A histidine, the residue for which HPt domains are named, lies within a largely helical site on an HPt domain-containing protein from Gammaproteobacteria, the target of this nanobody design. All structures are computed, as is every judgment of whether a change helps, harms or preserves binding.

Target sequence: MNMARLNMSQIDELKDLMEEAFADLVETYISDCEEKITRLRAAIEASDAPLSAEISHSLKGSSANICAEDLSDLFKAIEDQARLDNLSQMPQPFSDVQDEYQRVKGALQNLL

Starting nanobody: EVQLVESGGGLVQAGGSLRLSCVASGIDVDELLIAWYRQPPGNERDWVATIVLQHPSYADSVKGRFTVSRDNAKNTLYLQMNSLEPEDTATYYCWDLRRKIWGQGTLVTVSS

Predicted starting complex, target first:
């Protein structure tokens, strides 16, 4: 279960629809996700709740678009806590995000 | 609950243009894995276009004539249809690939 980082039924349908553009989609996601995770960490460390909510919202959406449902849910949890200005509880949820992202990245790269 | 509502259909002469809208409710459109389909009279539904992140993909029959886009602020997926042909006559639907939800459809009729 933890090794299934993607919804495989959905990702297979997405690969069929995107054809040769699928590799570009994956590369775009990985590049954007890594940049935004770095920015999210910095925003949390700076106690910037509005920025933390904004970045996590964007990551939630892009992760859902690449069929990474568990990762998207983790970003939603961070977004929800940031909107409540509860950044003091972020170290564990952010660590969970980093772990799940690495699993998602590996899964996506194996599909290329 | 997620709902998709299409609009913008109508009667248009060959060579004309229409813009279809698909408004999402119950979820942000940037979290949807969403596509346009169409059903010609008496036929099955055919995929038309999808956009994932910023990567559009199109059926061969509409490439160069149709443009799909997303407006996150309006929670709307668009389909800009140019150079319409009688063969484009169909009911157009948006489809949530993840939840298997169709909109109600909007009828496009292209007269010669």
């Amino acid at each position: 279960m933890n090794m299934a980082r993607l919804n495989m039924s959905q990702i297979d349908e997405l690969k069929d629809l995107m054809e040769e553009a699928f590799a570009d989609l994956v590369e775009t996601y990985i590049s954007d996700c890594e940049e935004k995770i770095t920015r999210l960490r910095a925003a949390i460390e700076a106690s910037d709740a509005p920025l933390s909510a904004e970045i996590s919202h964007s990551l939630k959406g892009s992760s859902a678009n690449i069929c990474a449902e568990d990762l998207s849910d983790l970003f939603k949890a961070i977004e929800d806590q940031a909107r409540l200005d509860n950044l003091s509880q972020m170290p564990q949820p952010f660590s969970d995000v980093q772990d799940e992202y690495q699993r998602v990245k590996g899964a996506l790269q194996n599909l290329l | 609950e997620v709902q998709l509502v299409e609009s913008g259909g109508g009667l248009v002469q060959a060579g004309g243009s229409l813009r279809l809208s698909c408004v999402a409710s119950g979820i942000d459109v940037d979290e949807l894995l969403i596509a346009w389909y169409r059903q010609p009279p008496g036929n099955e539904r055919d995929w038309v276009a999808t956009i994932v992140l910023q990567h559009p993909s199109y059926a061969d029959s509409v490439k160069g004539r149709f443009t799909v886009s997303r407006d996150n602020a309006k929670n709307t997926l668009y389909l800009q249809m140019n150079s319409l042909e009688p063969e484009d006559t169909a009911t157009y639907y948006c489809w949530d690939l993840r939840r298997k939800i169709w909109g109600q459809g909007t009828l496009v009729t292209v007269s010669s």

Residues are numbered sequentially along each chain, without an antibody scheme. Every replacement is in the binder and is made on the parent, the best design so far.

## Variant 1

Isoleucine in place of Leu33, with alanine in place of Val52, is predicted to be strongly favorable for binding. In CDR1, Ile33 rests against target Leu14 and Asn65, which the leucine only grazes. In CDR2, Ala52 gives up those two residues but keeps target Leu25. The backbone of binder Leu53 gains a hydrogen bond to Asn65, while binder Thr50 and Trp95 reach target Met18 and Glu13, respectively. The pair may let the loops seat more closely, and both replacements carry forward.

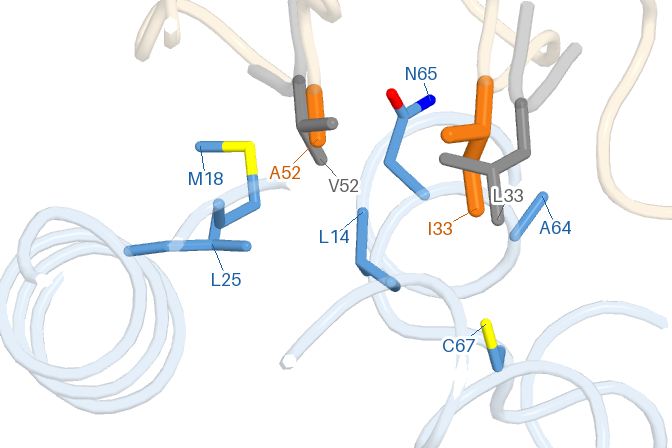
Ile33 and Ala52 near target Leu14, Leu25 and Asn65, with old side chains gray, new ones orange and target residues blue. The close-ups each come from a single predicted structure, whose polar contacts are dashed; the text follows the consensus of the predictions, so the two can differ.

## Variant 2

Owing to glycine in place of Trp95, the modelled complex weakens greatly. The parent's CDR3 tryptophan lies against target Glu13, whereas the variant has no reliable pose. Losing the large ring may remove both a contact surface and support for the loop.

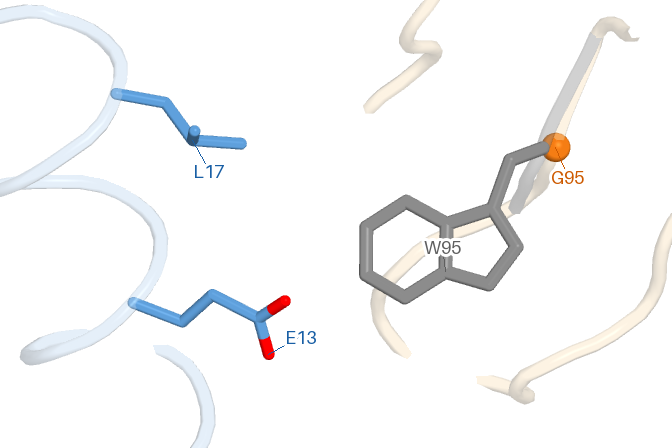
Glycine in place of Trp95, overlaid on the parent's pose beside target Glu13 and Leu17.

## Variant 3

Should valine in place of Glu31 and leucine in place of Thr50 be adopted, the target is expected to be held far more weakly. Val31 touches target Gly61 but cannot form the glutamate's salt bridge with target Lys60. Leu50 adds target Leu14 to the threonine's contacts with Leu17 and Met18. Binder Arg70 also loses its hydrogen bond to target Asn65, and Trp95 leaves Glu13. The extra nonpolar contact seems a poor exchange, though either replacement could be responsible.

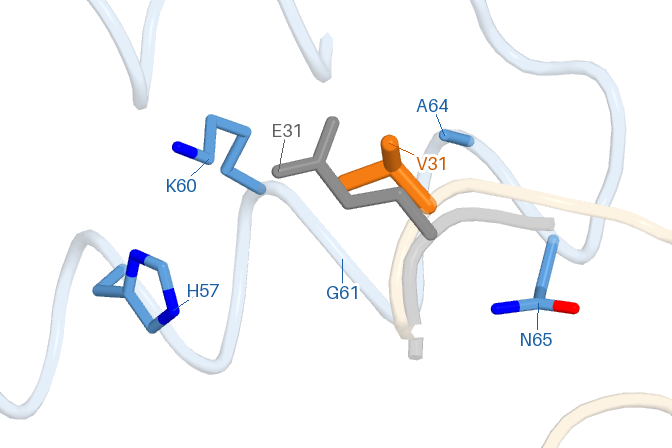
Valine in place of Glu31, near target Lys60 and Gly61.

## Variant 4

Lysine in place of Ala35, with valine in place of Ala52, gives a large predicted loss in affinity. Lys35 presses on target Leu17, which alanine hardly reaches, bringing a charge near a nonpolar surface. Val52 regains target Leu14, but binder Ile33 loses it, Thr50 leaves target Met18, and the Leu53 backbone bond to Asn65 disappears. Crowding at either position could explain this.

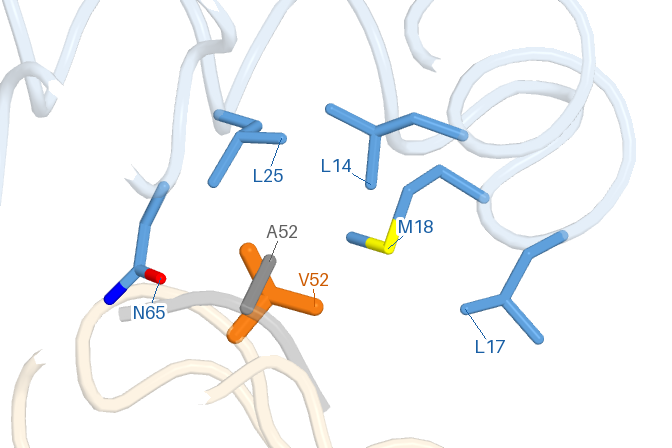
Valine in place of Ala52, near target Leu14, Leu25 and Asn65.

## Variant 5

With proline in place of Ser57, computed affinity falls far below the parent's. The CDR2 serine hydrogen-bonds to the backbone of target Leu17 and Met18 and lies against Met18. The variant cannot be placed with confidence, perhaps because proline's ring constrains the binder's backbone where the chains meet.

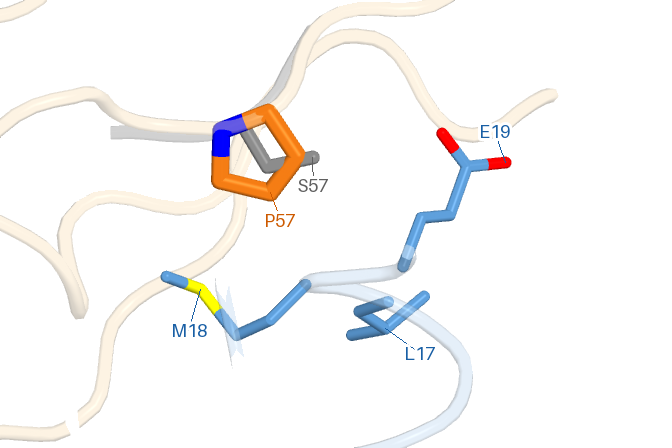
Proline in place of Ser57, overlaid on the parent's pose beside target Leu17, Met18 and Glu19.

## Variant 6

A binder with proline in place of Leu53 and lysine in place of Ser57 is predicted to associate much less readily. The parent's Leu53 nestles among target Leu25, Tyr29, Ser62 and Asn65, and its backbone bonds to Asn65. No dependable pose emerges for the variant. Proline could distort that loop, and lysine could be too long for the serine's place beside target Met18.

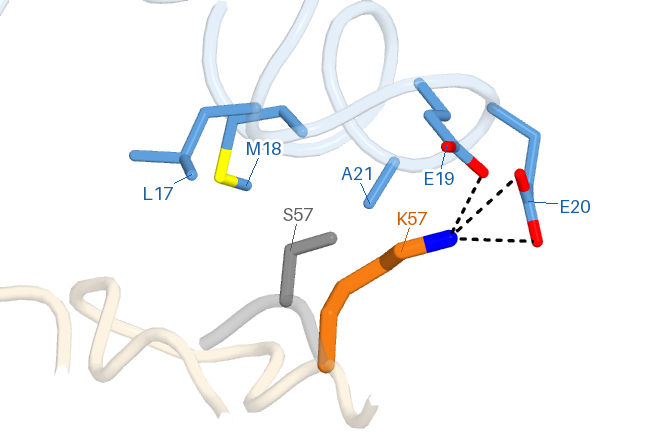
Lysine in place of Ser57, near target Leu17, Met18 and Glu19.

## Variant 7

Glutamine in place of Trp95 is computed to be strongly unfavorable for binding. Although glutamine could in principle hydrogen-bond to target Glu13, the binder finds no convincing pose. Together with the glycine result, this suggests a need for the ring's bulk.

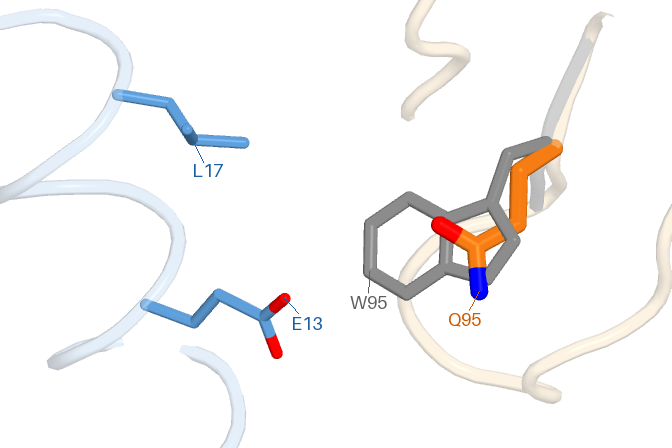
Glutamine in place of Trp95, overlaid on the parent's pose beside target Glu13 and Leu17.

## Variant 8

Owing to arginine in place of Ser57 and phenylalanine in place of Arg98, the predicted complex weakens. Arg57 keeps the bond to the backbone of target Leu17 and adds a salt bridge with Glu19, but loses the bond to Met18. In CDR3, Phe98 touches target Gln10 and Cys67, giving up a backbone hydrogen bond to Gln10 and contacts with Ala64 and Glu69. Binder Arg70, Trp95 and Leu97 also shed contacts. The new salt bridge apparently cannot offset these losses.

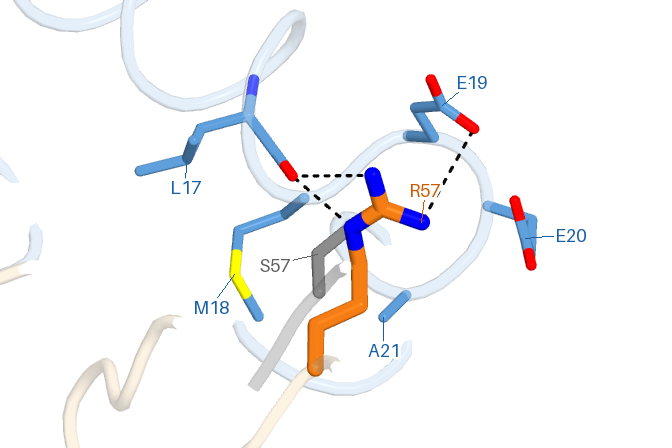
Arginine in place of Ser57, near target Leu17, Met18 and Glu19.

## Variant 9

Should arginine in place of Asp30 and phenylalanine in place of Tyr58 be adopted, the modelled hold on the target becomes far weaker. In the parent, the Asp30 backbone bonds to target Asn65, and Tyr58 only brushes target Glu19. The variant's pose is uncertain. Reversing a charge near target His57 and Lys60 is a plausible cause, but the lost tyrosine hydroxyl may also matter.

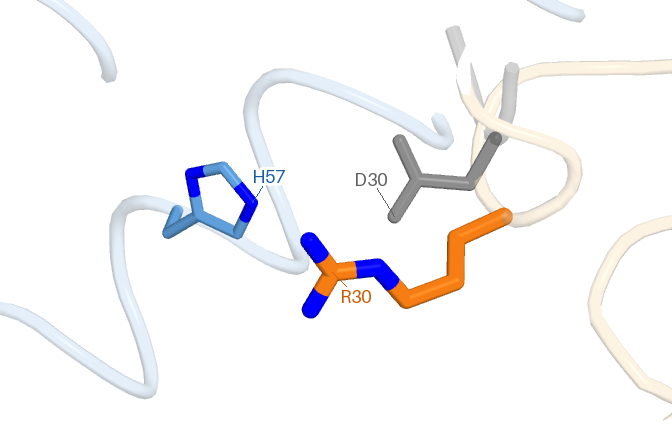
Arginine in place of Asp30, beside target His57.

## Variant 10

Valine in place of His55, with arginine in place of Lys100, brings a predicted gain in affinity. Val55 gives up the histidine's hydrogen bond to target Thr28 and its contact with Asp24, settling against Met18, Leu25 and Thr28. Arg100 preserves the lysine's salt bridge with target Glu13. A compact nonpolar side chain plausibly suits the methionine and leucine, although the arginine may contribute too. Both replacements enter the parent.

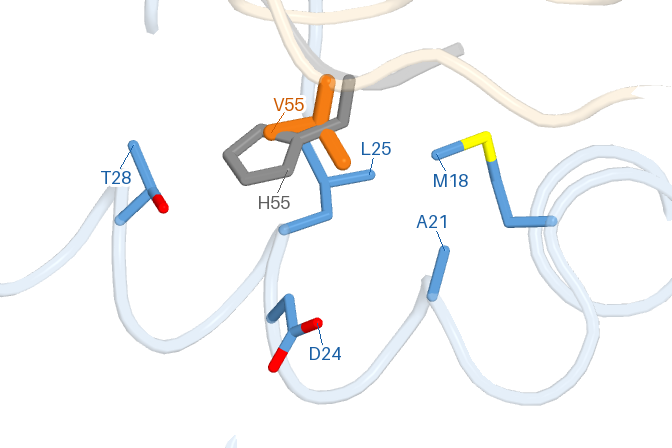
Valine in place of His55, near target Met18, Leu25 and Thr28.

## Variant 11

With serine in place of Thr50, modelled affinity decreases. Ser50 gains a hydrogen bond to the backbone of target Leu17 but leaves Met18. Binder Ser57 loses its own bond to Leu17, and Trp95 leaves target Glu13, despite new contacts elsewhere. Threonine's methyl group may help keep this patch in register.

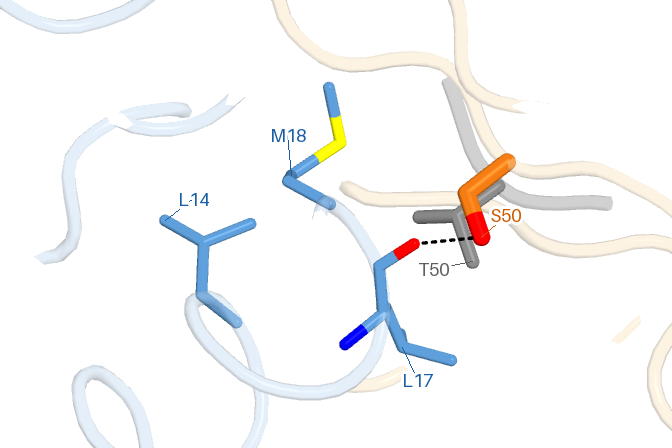
Serine in place of Thr50, near target Leu14, Leu17 and Met18.

## Variant 12

A binder with alanine in place of Ser57 is expected to associate about as readily as the parent. Ala57 still touches target Met18 but makes neither of the serine's hydrogen bonds. Those bonds appear dispensable, so small size may matter more than the hydroxyl. The parent keeps serine.

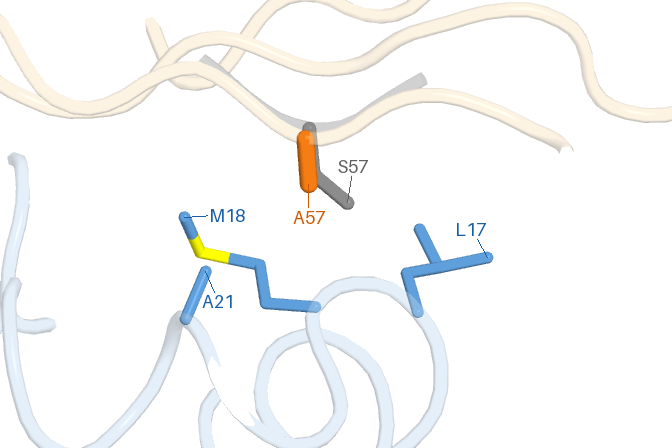
Alanine in place of Ser57, near target Leu17, Met18 and Ala21.

## Variant 13

Asparagine in place of Leu53, with phenylalanine in place of Ser57, is predicted to be strongly unfavorable for binding. No trustworthy pose is found. A polar amide may be ill suited to the leucine's seat against target Leu25 and Tyr29, and a ring may crowd target Met18. Their effects cannot be separated.

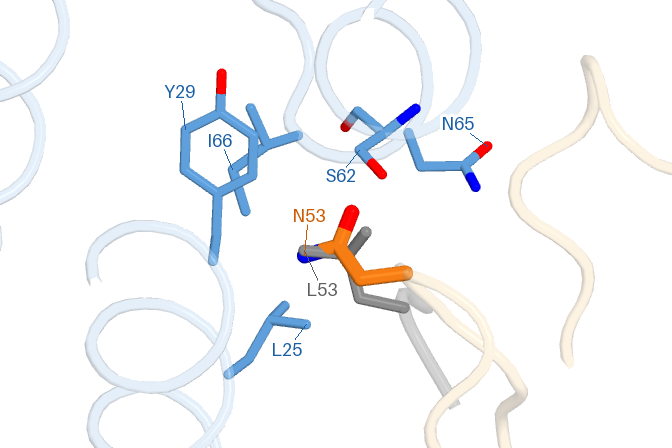
Asparagine in place of Leu53, near target Leu25, Tyr29, Ser62 and Asn65.

## Variant 14

Owing to alanine in place of Pro56, the computed complex strengthens. Both residues only skim target Met18 and Ala21, so the local contacts do not explain the result. Elsewhere, binder Ala52 reaches target Leu14 and Arg98 gains a hydrogen bond to target Gln10, perhaps because a freer CDR2 lets the binder settle. Ala56 carries forward.

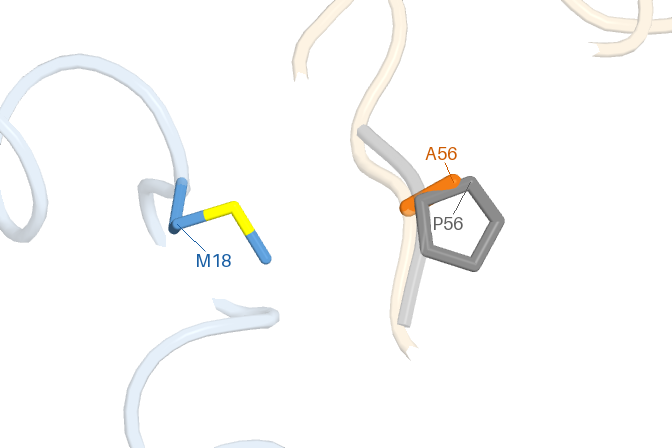
Alanine in place of Pro56, beside target Met18.

## Variant 15

Should valine in place of Ile33 and arginine in place of Gln54 be adopted, the target is predicted to be held about equally tightly. The shorter Val33 keeps target Asn65 but loses Leu14. Whereas the glutamine has no steady contact, Arg54 touches target Thr28 and forms a salt bridge with target Asp32. The effects may cancel, or both may be small. The parent is unchanged.

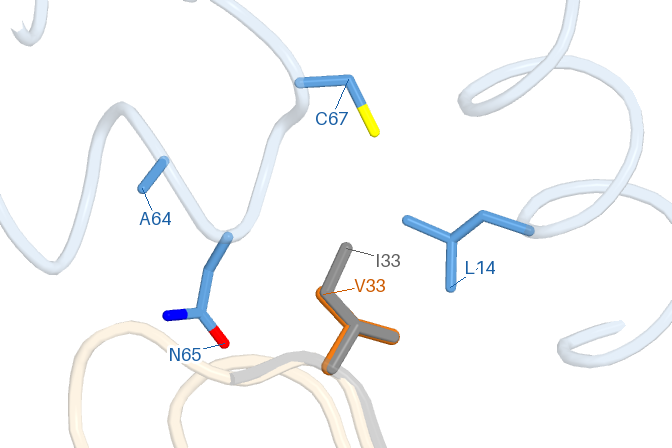
Valine in place of Ile33, near target Leu14 and Asn65.

## Variant 16

Tyrosine in place of Asp30, with leucine in place of Ala52, gives a large computed loss in affinity. Tyr30 retains the aspartate's hydrogen bonds to target His57 and, through its backbone, Asn65. Leu52 adds Asn65 to the alanine's contacts, but binder Leu53 loses both its packing and its backbone bond there, and Ile33 leaves target Leu14. The resemblance to variant 4 suggests crowding at position 52, although tyrosine is not ruled out.

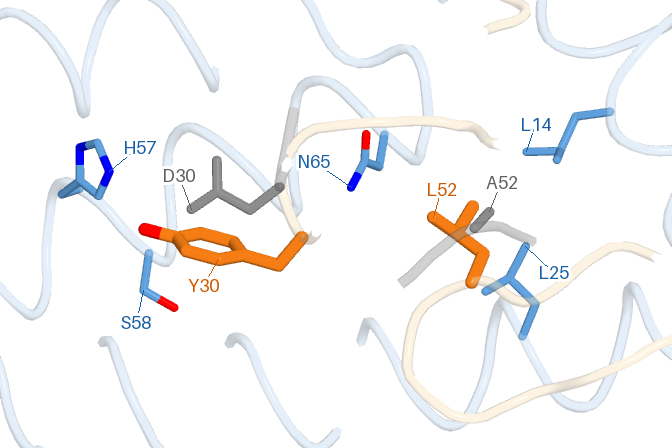
Tyr30 and Leu52 near target Leu14, Leu25, His57 and Asn65.

## Final design

The best design is variant 14, which carries Ile33, Ala52, Val55, Ala56 and Arg100. It has a confidently modelled interface and is predicted to bind far better than the starting nanobody.

Final nanobody: EVQLVESGGGLVQAGGSLRLSCVASGIDVDELIIAWYRQPPGNERDWVATIALQVASYADSVKGRFTVSRDNAKNTLYLQMNSLEPEDTATYYCWDLRRRIWGQGTLVTVSS

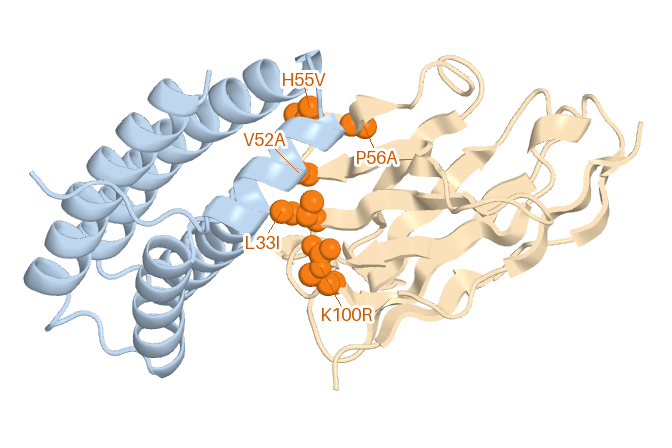
The final complex, with the target pale blue, the binder pale orange and side chains that differ from the start as orange spheres.

The predictions favor compact side chains against the target's nonpolar patch of Leu14, Leu17, Met18 and Leu25. On the binder, this means a branched residue at 33, threonine at 50, alanine at 52 and 56, valine at 55, and serine or alanine at 57, with Leu53 reaching toward target Tyr29. Tryptophan is favored at 95, against target Glu13. The choices at 50, 56, 57 and 95 rest on single replacements, and the others on pairs.

Around this patch, the favored model bonds target Asn65 through binder Arg70 and the backbones of Asp30 and Leu53, and Asp30 also bonds to target His57. Binder Glu31, Lys63, Arg98 and Arg100 form salt bridges with target Lys60, Glu20, Glu69 and Glu13, respectively. The predictions discourage proline at 57 and glycine or glutamine at 95. Less certainly, they discourage bulk at 52 or 57, replacing Leu53, and giving up the charges at 30, 31 and 98.